# Nanobody substitutions against a GreA/GreB domain protein

The target was a transcription elongation factor GreA/GreB C-terminal domain-containing protein from a Flavobacteriales bacterium.

Target sequence: MDNPRLIVSEKERDLMRSWIIGHHAPDIQVRNSLDHLYKELESADVRKEEDMPDDVVRVCSIVDVGMPAGRRNDLQLVMHADADLKQNKLSVLSVLGSALIGYRQGASIVWKLPQGDQTITLERVDNSRCDISSLKA

Starting nanobody, numbered sequentially: EVQLVESGGGLVQPGRSLTLSCAASGSITDDDIVGWYRQAPGKQRELVAAIEGRVTYYADSVKGRFTISRDNAKNSIYLQMNSLRPEDTALYYCARLNVFGTDGAYWGQGTQVTVSS

This is the structural model for those sequences.
């Protein structure tokens, strides 16, 4: 089952591609997840910032996700250097974070893991505090 | 450095039981997906059982015979294998994946289980 095309801004596509290329990930599962995201960005629906839907997961969104093990609330997507799971700050380069970018609230995302394919549901996307203009490569 | 060390494998007769253990060099938390995989000669590695939070996963071929469990206080993951069959013969690997971090998956070296008369 195929996931929908990602919706991203041009700045986000460029930032994420730069972050992925610059990230040294020794673990194959992380590398595979980032390679998949990189490929998805090549065919993404790239939009101007003013045309971005309010409910798309951005590189700084706060999200609630549904997973087989249960719902996780208030996960803030952040740059890798700012990740801190004790504060619910999830790296965009993590296995989970890289799976969420570019999808809309309410989406069901097929997520490939070693134990098998799982479905993640995007229960809530909050972009009210997400300022893309402040992000750098 | 995170390491996983499997133990408990061996040669057993059909119908017997084995318990596999996996010791982790670091805390296992509810954020970890932990599990057992196996690879028989000439076959691809396949899931046997996994725990994600309180949810357990089992391959259809082992349901009702195998039980996965974990003891977070001992940083250990267990696989109780009952009613063993020759087709259960494989190298069994322990794995640990934290999808919230960037460390990814860690795999053990494997422990051999051979079921034969």
């Amino acid at each position: 089952m195929d996931n929908p095309r990602l919706i991203v801004s041009e700045k986000e596509r460029d930032l994420m591609r730069s972050w992925i290329i610059g990230h040294h990930a020794p673990d194959i599962q992380v590398r595979n997840s980032l390679d998949h995201l990189y490929k998805e960005l090549e065919s993404a629906d790239v939009r101007k910032e003013e045309d971005m839907p309010d409910d798309v997961v951005r590189v700084c969104s706060i999200v609630d996700v549904g997973m087989p093990a249960g719902r996780r609330n208030d996960l803030q997507l952040v740059m890798h250097a700012d990740a801190d799971l004790k504060q619910n700050k999830l790296s965009v380069l993590s296995v989970l974070g890289s799976a969420l970018i570019g999808y809309r609230q309410g989406a069901s995302i097929v997520w490939k893991l070693p134990q098998g394919d799982q479905t993640i549901t995007l229960e809530r996307v909050d972009n009210s505090r997400c300022d893309i203009s402040s992000l750098k490569a | 450095e995170v390491q996983l060390v499997e133990s408990g494998g061996g040669l057993v007769q059909p119908g017997r039981s084995l318990t596999l253990s996996c010791a982790a060099s670091g805390s296992i938390t509810d954020d970890d997906i932990v599990g057992w995989y196996r690879q028989a000669p000439g076959k691809q590695r396949e899931l046997v059982a996994a725990i994600e939070g309180r949810v357990t996963y089992y391959a259809d071929s082992v349901k009702g015979r195998f039980t996965i469990s974990r003891d977070n206080a001992k940083n250990s993951i267990y696989l109780q294998m009952n009613s063993l069959r020759p087709e259960d013969t494989a190298l069994y690997y322990c794995a640990r994946l934290n999808v919230f971090g960037t460390d990814g998956a860690y795999w053990g070296q494997g422990t051999q289980v051979t079921v034969s008369s």

All structures and changes in binding described here were computed, not measured.

## Step 1. V99N/G101Q

V99N/G101Q changed the binder's CDR3 loop. Val99 had rested against target Val95, Leu96 and Trp111, with a backbone hydrogen bond to Leu96, while Gly101 only grazed the target. The predicted binding outlook was strongly negative. The variant could not be placed reliably. A polar amide may have suited this hydrophobic patch poorly, but the two substitutions were not separated. The starting design remained the template, the best design so far.

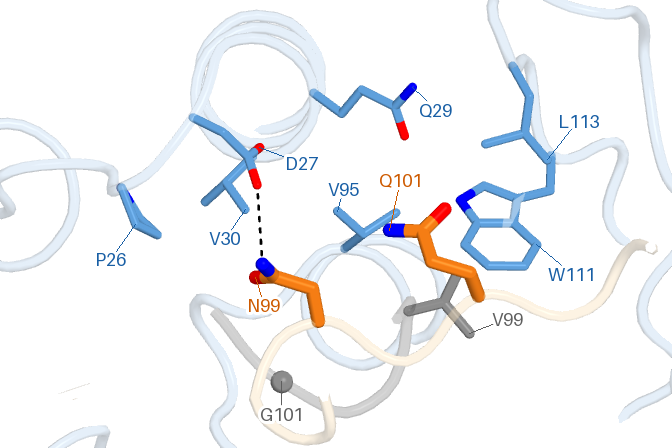
V99N/G101Q near target Val95, Trp111 and Leu113, with old side chains gray, new ones orange and target residues blue. Dashes in these pictures mark polar contacts in a single prediction; the text follows the consensus of the predictions, so the two can differ.

## Step 2. F100E/D103N

Before F100E/D103N, binder Phe100 lay against target Met67, Arg72, Leu85, Leu90 and Leu96, and Asp103, also in CDR3, brushed target Asp27 and Val30. Due to this pair, the modelled interaction was severely undermined. No dependable binding mode emerged. Exchanging an aromatic ring for a charge among mostly nonpolar neighbours was a plausible cause, although D103N may have contributed.

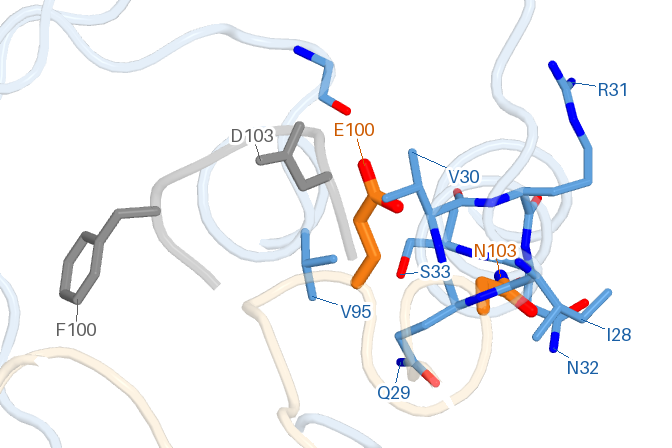
F100E/D103N laid onto the template's pose, with target Gln29, Val30, Leu93 and Val95.

## Step 3. T102Y/G104H

T102Y/G104H put two rings into CDR3. Binder Thr102 had contacted target His80 and Ser94, and Gly104 had lightly touched target Asp27 and Val30. Predicted affinity for the variant went down sharply. Its position on the target was uncertain. Either ring might have crowded the interface, or the loop might have needed the backbone freedom of glycine.

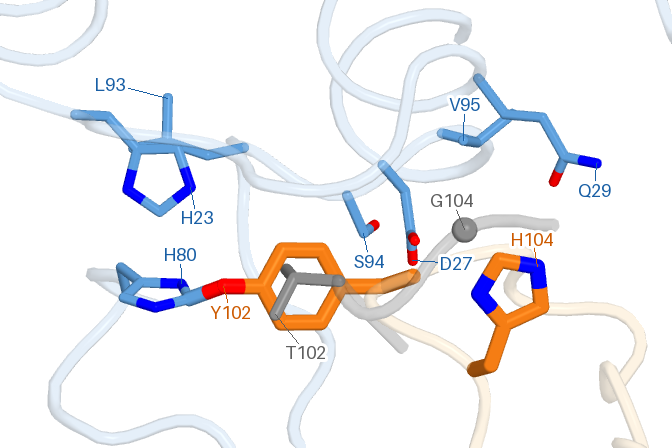
T102Y/G104H with target Asp27, His80 and Ser94.

## Step 4. D31I/V99L

D31I/V99L replaced CDR1 Asp31, which formed a salt bridge with target Arg72, and CDR3 Val99, which sat on target Val95, Leu96 and Trp111. The computed outlook for binding was decidedly unfavorable. There was no trustworthy complex to inspect. Isoleucine cannot form a salt bridge, and leucine is longer than valine and branches differently, so either change could have been responsible.

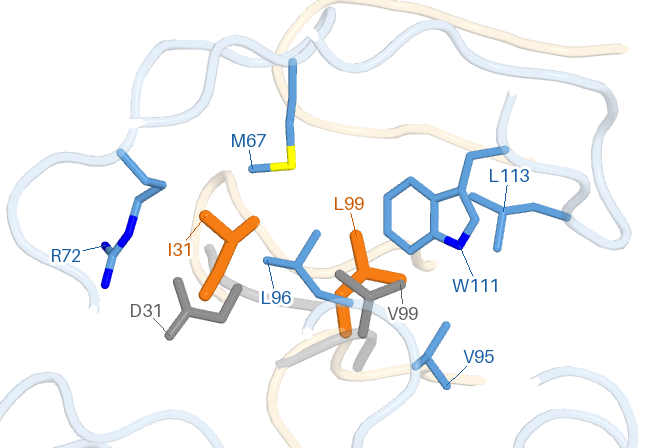
D31I/V99L with target Arg72, Val95, Leu96 and Trp111.

## Step 5. V99L/T102W

V99L/T102W enlarged two binder residues: Val99, on the hydrophobic patch around target Trp111, and Thr102, beside target His80 and Ser94. With these substitutions, the predicted interaction was greatly weakened. The nanobody found no convincing placement. Together with steps 3 and 4, this suggested limited room around CDR3, though neither enlargement was tried alone.

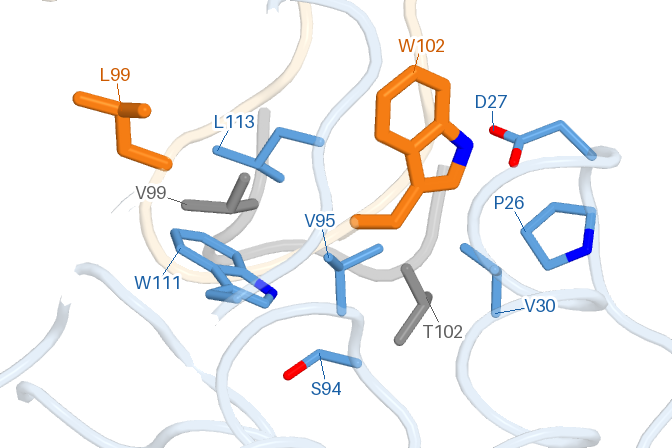
V99L/T102W with target Ser94, Val95, Trp111 and Leu113.

## Step 6. D103E

D103E lengthened an acidic CDR3 side chain that had only skimmed target Asp27 and Val30. Predicted affinity stayed about the same. Binder Glu103 made the same marginal contacts, so the extra methylene probably had little to act on. The starting design was still the template.

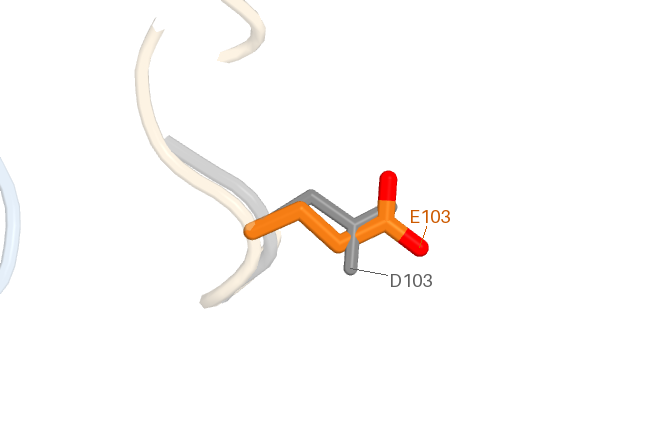
D103E, with no target residue close enough to be drawn.

## Step 7. D103E/A105I

D103E/A105I combined that peripheral substitution with one at CDR3 Ala105, whose backbone hydrogen-bonded to target Asp27. The predicted binding outlook was positive, and the variant became the template.

Binder Ile105 kept the hydrogen bond and added packing against target Gln29 and Pro114, while binder Gly101 gained a backbone hydrogen bond with target Val95. Since D103E alone had been neutral, the gain probably came from isoleucine covering surface that alanine could not reach.

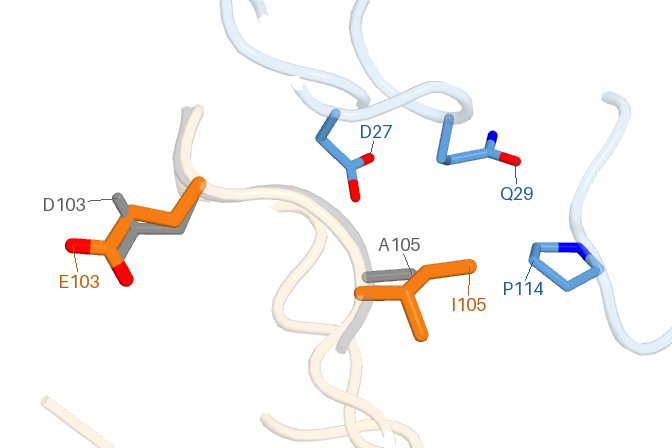
D103E/A105I with target Asp27, Gln29 and Pro114.

## Step 8. I33Q/V99S

I33Q/V99S made two binder residues polar. Ile33 in CDR1 had leaned on target Gln115, and Val99 on target Val95, Leu96, Trp111 and Leu113. Due to the pair, the modelled interaction was badly undermined. No bound arrangement was predicted with confidence. As in step 1, lost hydrophobic contact at position 99 was a reasonable explanation, but the share of I33Q was unknown.

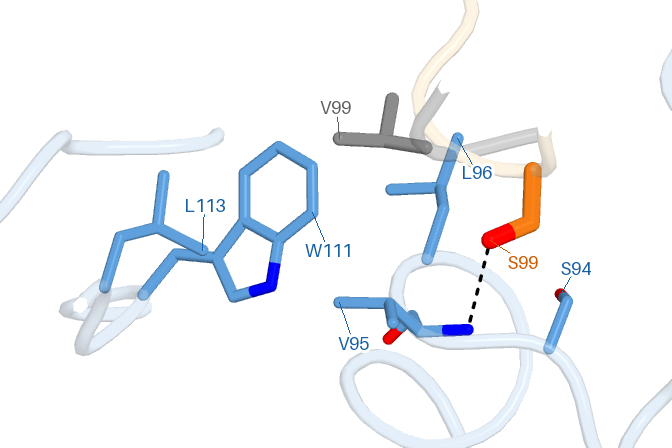
V99S with target Val95, Leu96, Trp111 and Leu113.

## Step 9. D31Y/F100S

D31Y/F100S altered two binder residues that met target Arg72: Asp31 through its salt bridge, and Phe100 through a ring that also touched target Met67, Leu85, Leu90 and Leu96. Predicted affinity fell steeply. The complex was too uncertain to assign contacts. Serine probably could not fill the space left by the ring, and tyrosine lacked the charge of aspartate, so both losses may have mattered.

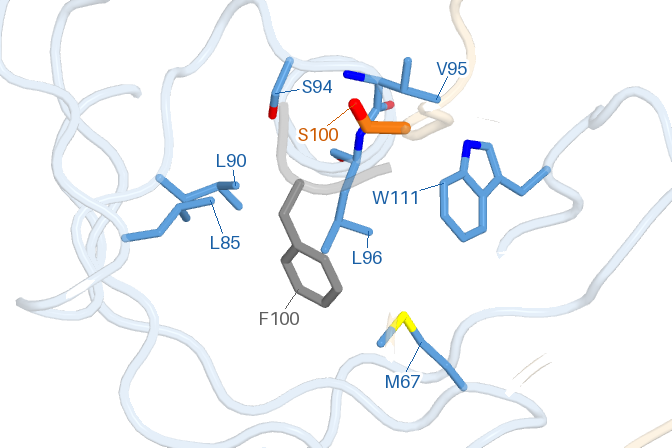
F100S laid onto the template's pose, with target Met67, Leu85, Leu90 and Leu96.

## Step 10. L97Y/E103Q

In CDR3, L97Y/E103Q replaced Leu97, which contacted target Gln29 and Pro114, and Glu103, which hardly reached the target. The computed binding outlook was negative, and the template was kept.

Binder Tyr97 retained those contacts and also reached target Val95, while Gln103 stayed peripheral. However, the backbone hydrogen bond between binder Gly101 and target Val95 disappeared. The larger ring may have nudged the loop out of position, although an effect of removing the charge at 103 could not be excluded.

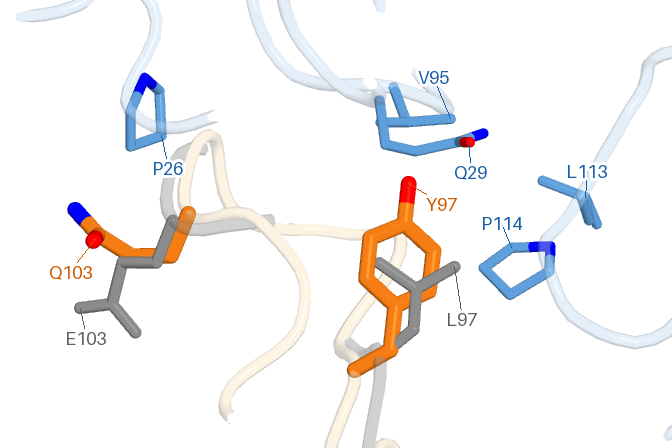
L97Y/E103Q with target Pro26, Gln29, Val95 and Pro114.

## Step 11. E52W/Y57M

E52W/Y57M changed CDR2. Binder Glu52 had touched target Ala69, binder Tyr57 had touched target Gln115, and both had hydrogen-bonded to target Gln118. Due to these substitutions, the predicted interaction was reinforced, and both entered the template.

Binder Trp52 spread across target Met67, Pro68, Ala69 and Trp111, and Met57 kept the contact with target Gln115. The bonds to Gln118 were lost, as was the packing of binder Leu97 on target Gln29. Burying a broad nonpolar surface seemingly outweighed these losses, though this step did not separate the two substitutions.

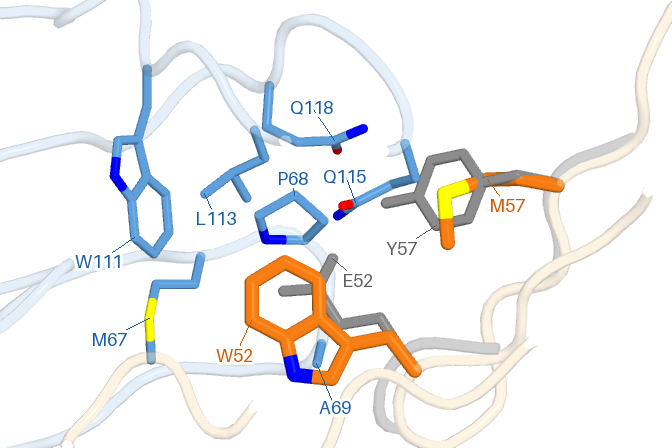
E52W/Y57M with target Met67, Pro68, Ala69, Trp111, Gln115 and Gln118.

## Step 12. G101L

G101L added a side chain to CDR3 Gly101, which held target Val95 through a backbone hydrogen bond. Predicted affinity was essentially unchanged, and the substitution was not carried forward. Binder Leu101 preserved the bond without adding packing of its own, although binder Val99 regained side-chain contact with target Leu96. The position apparently had room for leucine but offered it little.

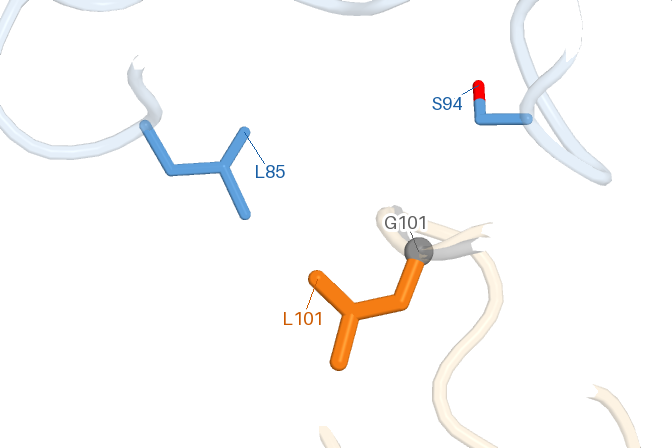
G101L with target Leu85 and Ser94.

## Step 13. G101T

G101T placed a small, beta-branched residue at the same binder glycine, the backbone partner of target Val95. The modelled outlook for binding was favorable, and this variant became the template.

Thr101 kept that bond, while binder Val99 gained its own backbone hydrogen bond with target Val95 and packed against target Leu96. The packing had also appeared with the neutral G101L, making the added bond the likelier explanation. Threonine may have encouraged an extended backbone that paired more fully with the target.

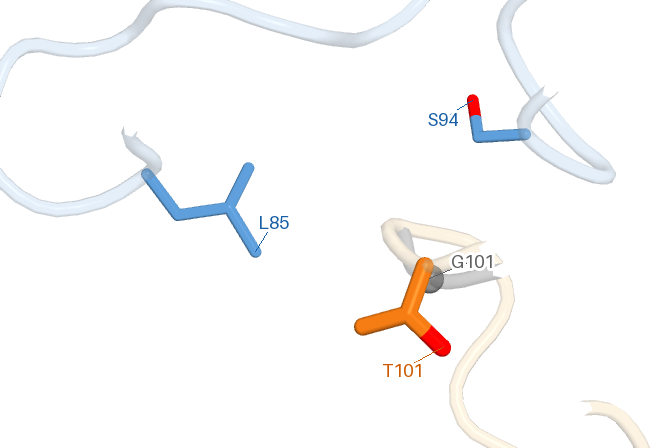
G101T with target Leu85 and Ser94.

## Step 14. W52L

W52L put leucine in place of the CDR2 tryptophan covering target Met67, Pro68, Ala69 and Trp111. Owing to this substitution alone, the computed interaction was greatly weakened.

Binder Leu52 reached only target Pro68 and Gln118. Elsewhere, binder Tyr37 and Ile105 lost contact with target Pro114, and target Leu113 met binder Ile33 instead of Val99. Hydrophobicity by itself seemed insufficient: the broad indole ring probably both covered its patch and helped seat the rest of the nanobody.

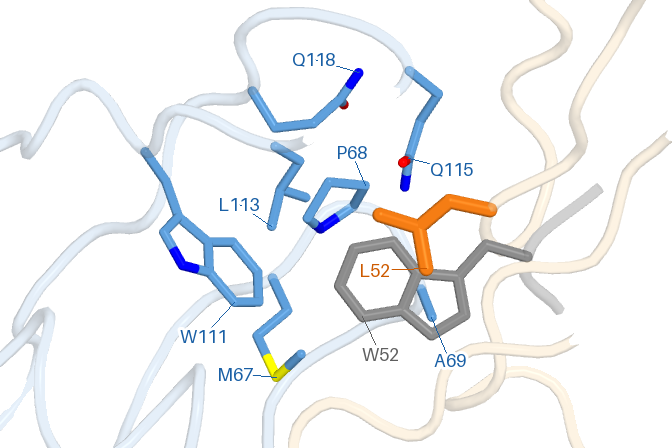
W52L with target Met67, Pro68, Ala69, Trp111 and Gln118.

## Step 15. W52P/T101F

W52P/T101F replaced binder Trp52, on the patch around target Pro68, and binder Thr101, backbone-bonded to target Val95. Predicted affinity dropped far below the template's. No reliable docking arrangement was found. Losing the indole was a likely cause given step 14, but proline's backbone restriction or phenylalanine's bulk could have added to it.

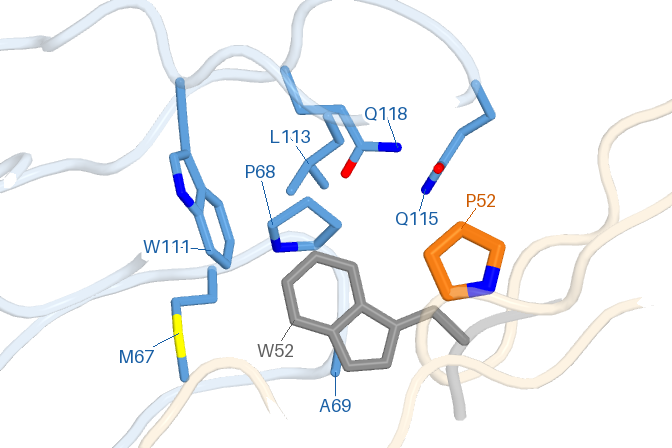
W52P with target Met67, Pro68, Ala69 and Trp111.

## Final design

The best design was the template from step 13, carrying E52W/Y57M/G101T/D103E/A105I. Its interface was modelled with confidence, and its predicted binding was far better than that of the starting nanobody.

Final sequence: EVQLVESGGGLVQPGRSLTLSCAASGSITDDDIVGWYRQAPGKQRELVAAIWGRVTMYADSVKGRFTISRDNAKNSIYLQMNSLRPEDTALYYCARLNVFTTEGIYWGQGTQVTVSS

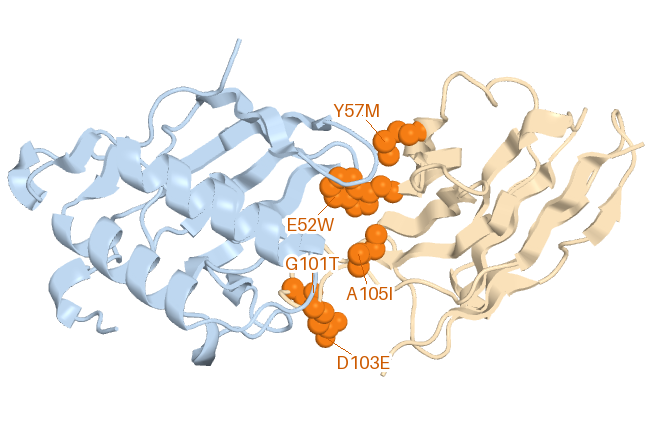
The whole final complex, with the target pale blue, the binder pale orange and the side chains of E52W/Y57M/G101T/D103E/A105I as orange spheres.

## What this target wants from a binder

The predictions favored a CDR3 that paired its backbone with target Val95 and Leu96 while setting binder Val99 and Phe100 into the surrounding hydrophobic surface. Threonine at binder position 101 appeared to support that pairing, and isoleucine at 105 added contact with target Pro114. In CDR2, they favored tryptophan at 52, spanning target Met67, Pro68, Ala69 and Trp111. Every template also kept the salt bridge from binder Asp31 to target Arg72, whereas peripheral position 103 accepted either acidic residue.

The clearest thing to avoid was trading binder Trp52 for a smaller aliphatic residue. Variants with polar residues at 99 or 100, larger ones at 97, 99 or 102, or no acid at 31 were also disfavored, though all of that evidence came from paired substitutions.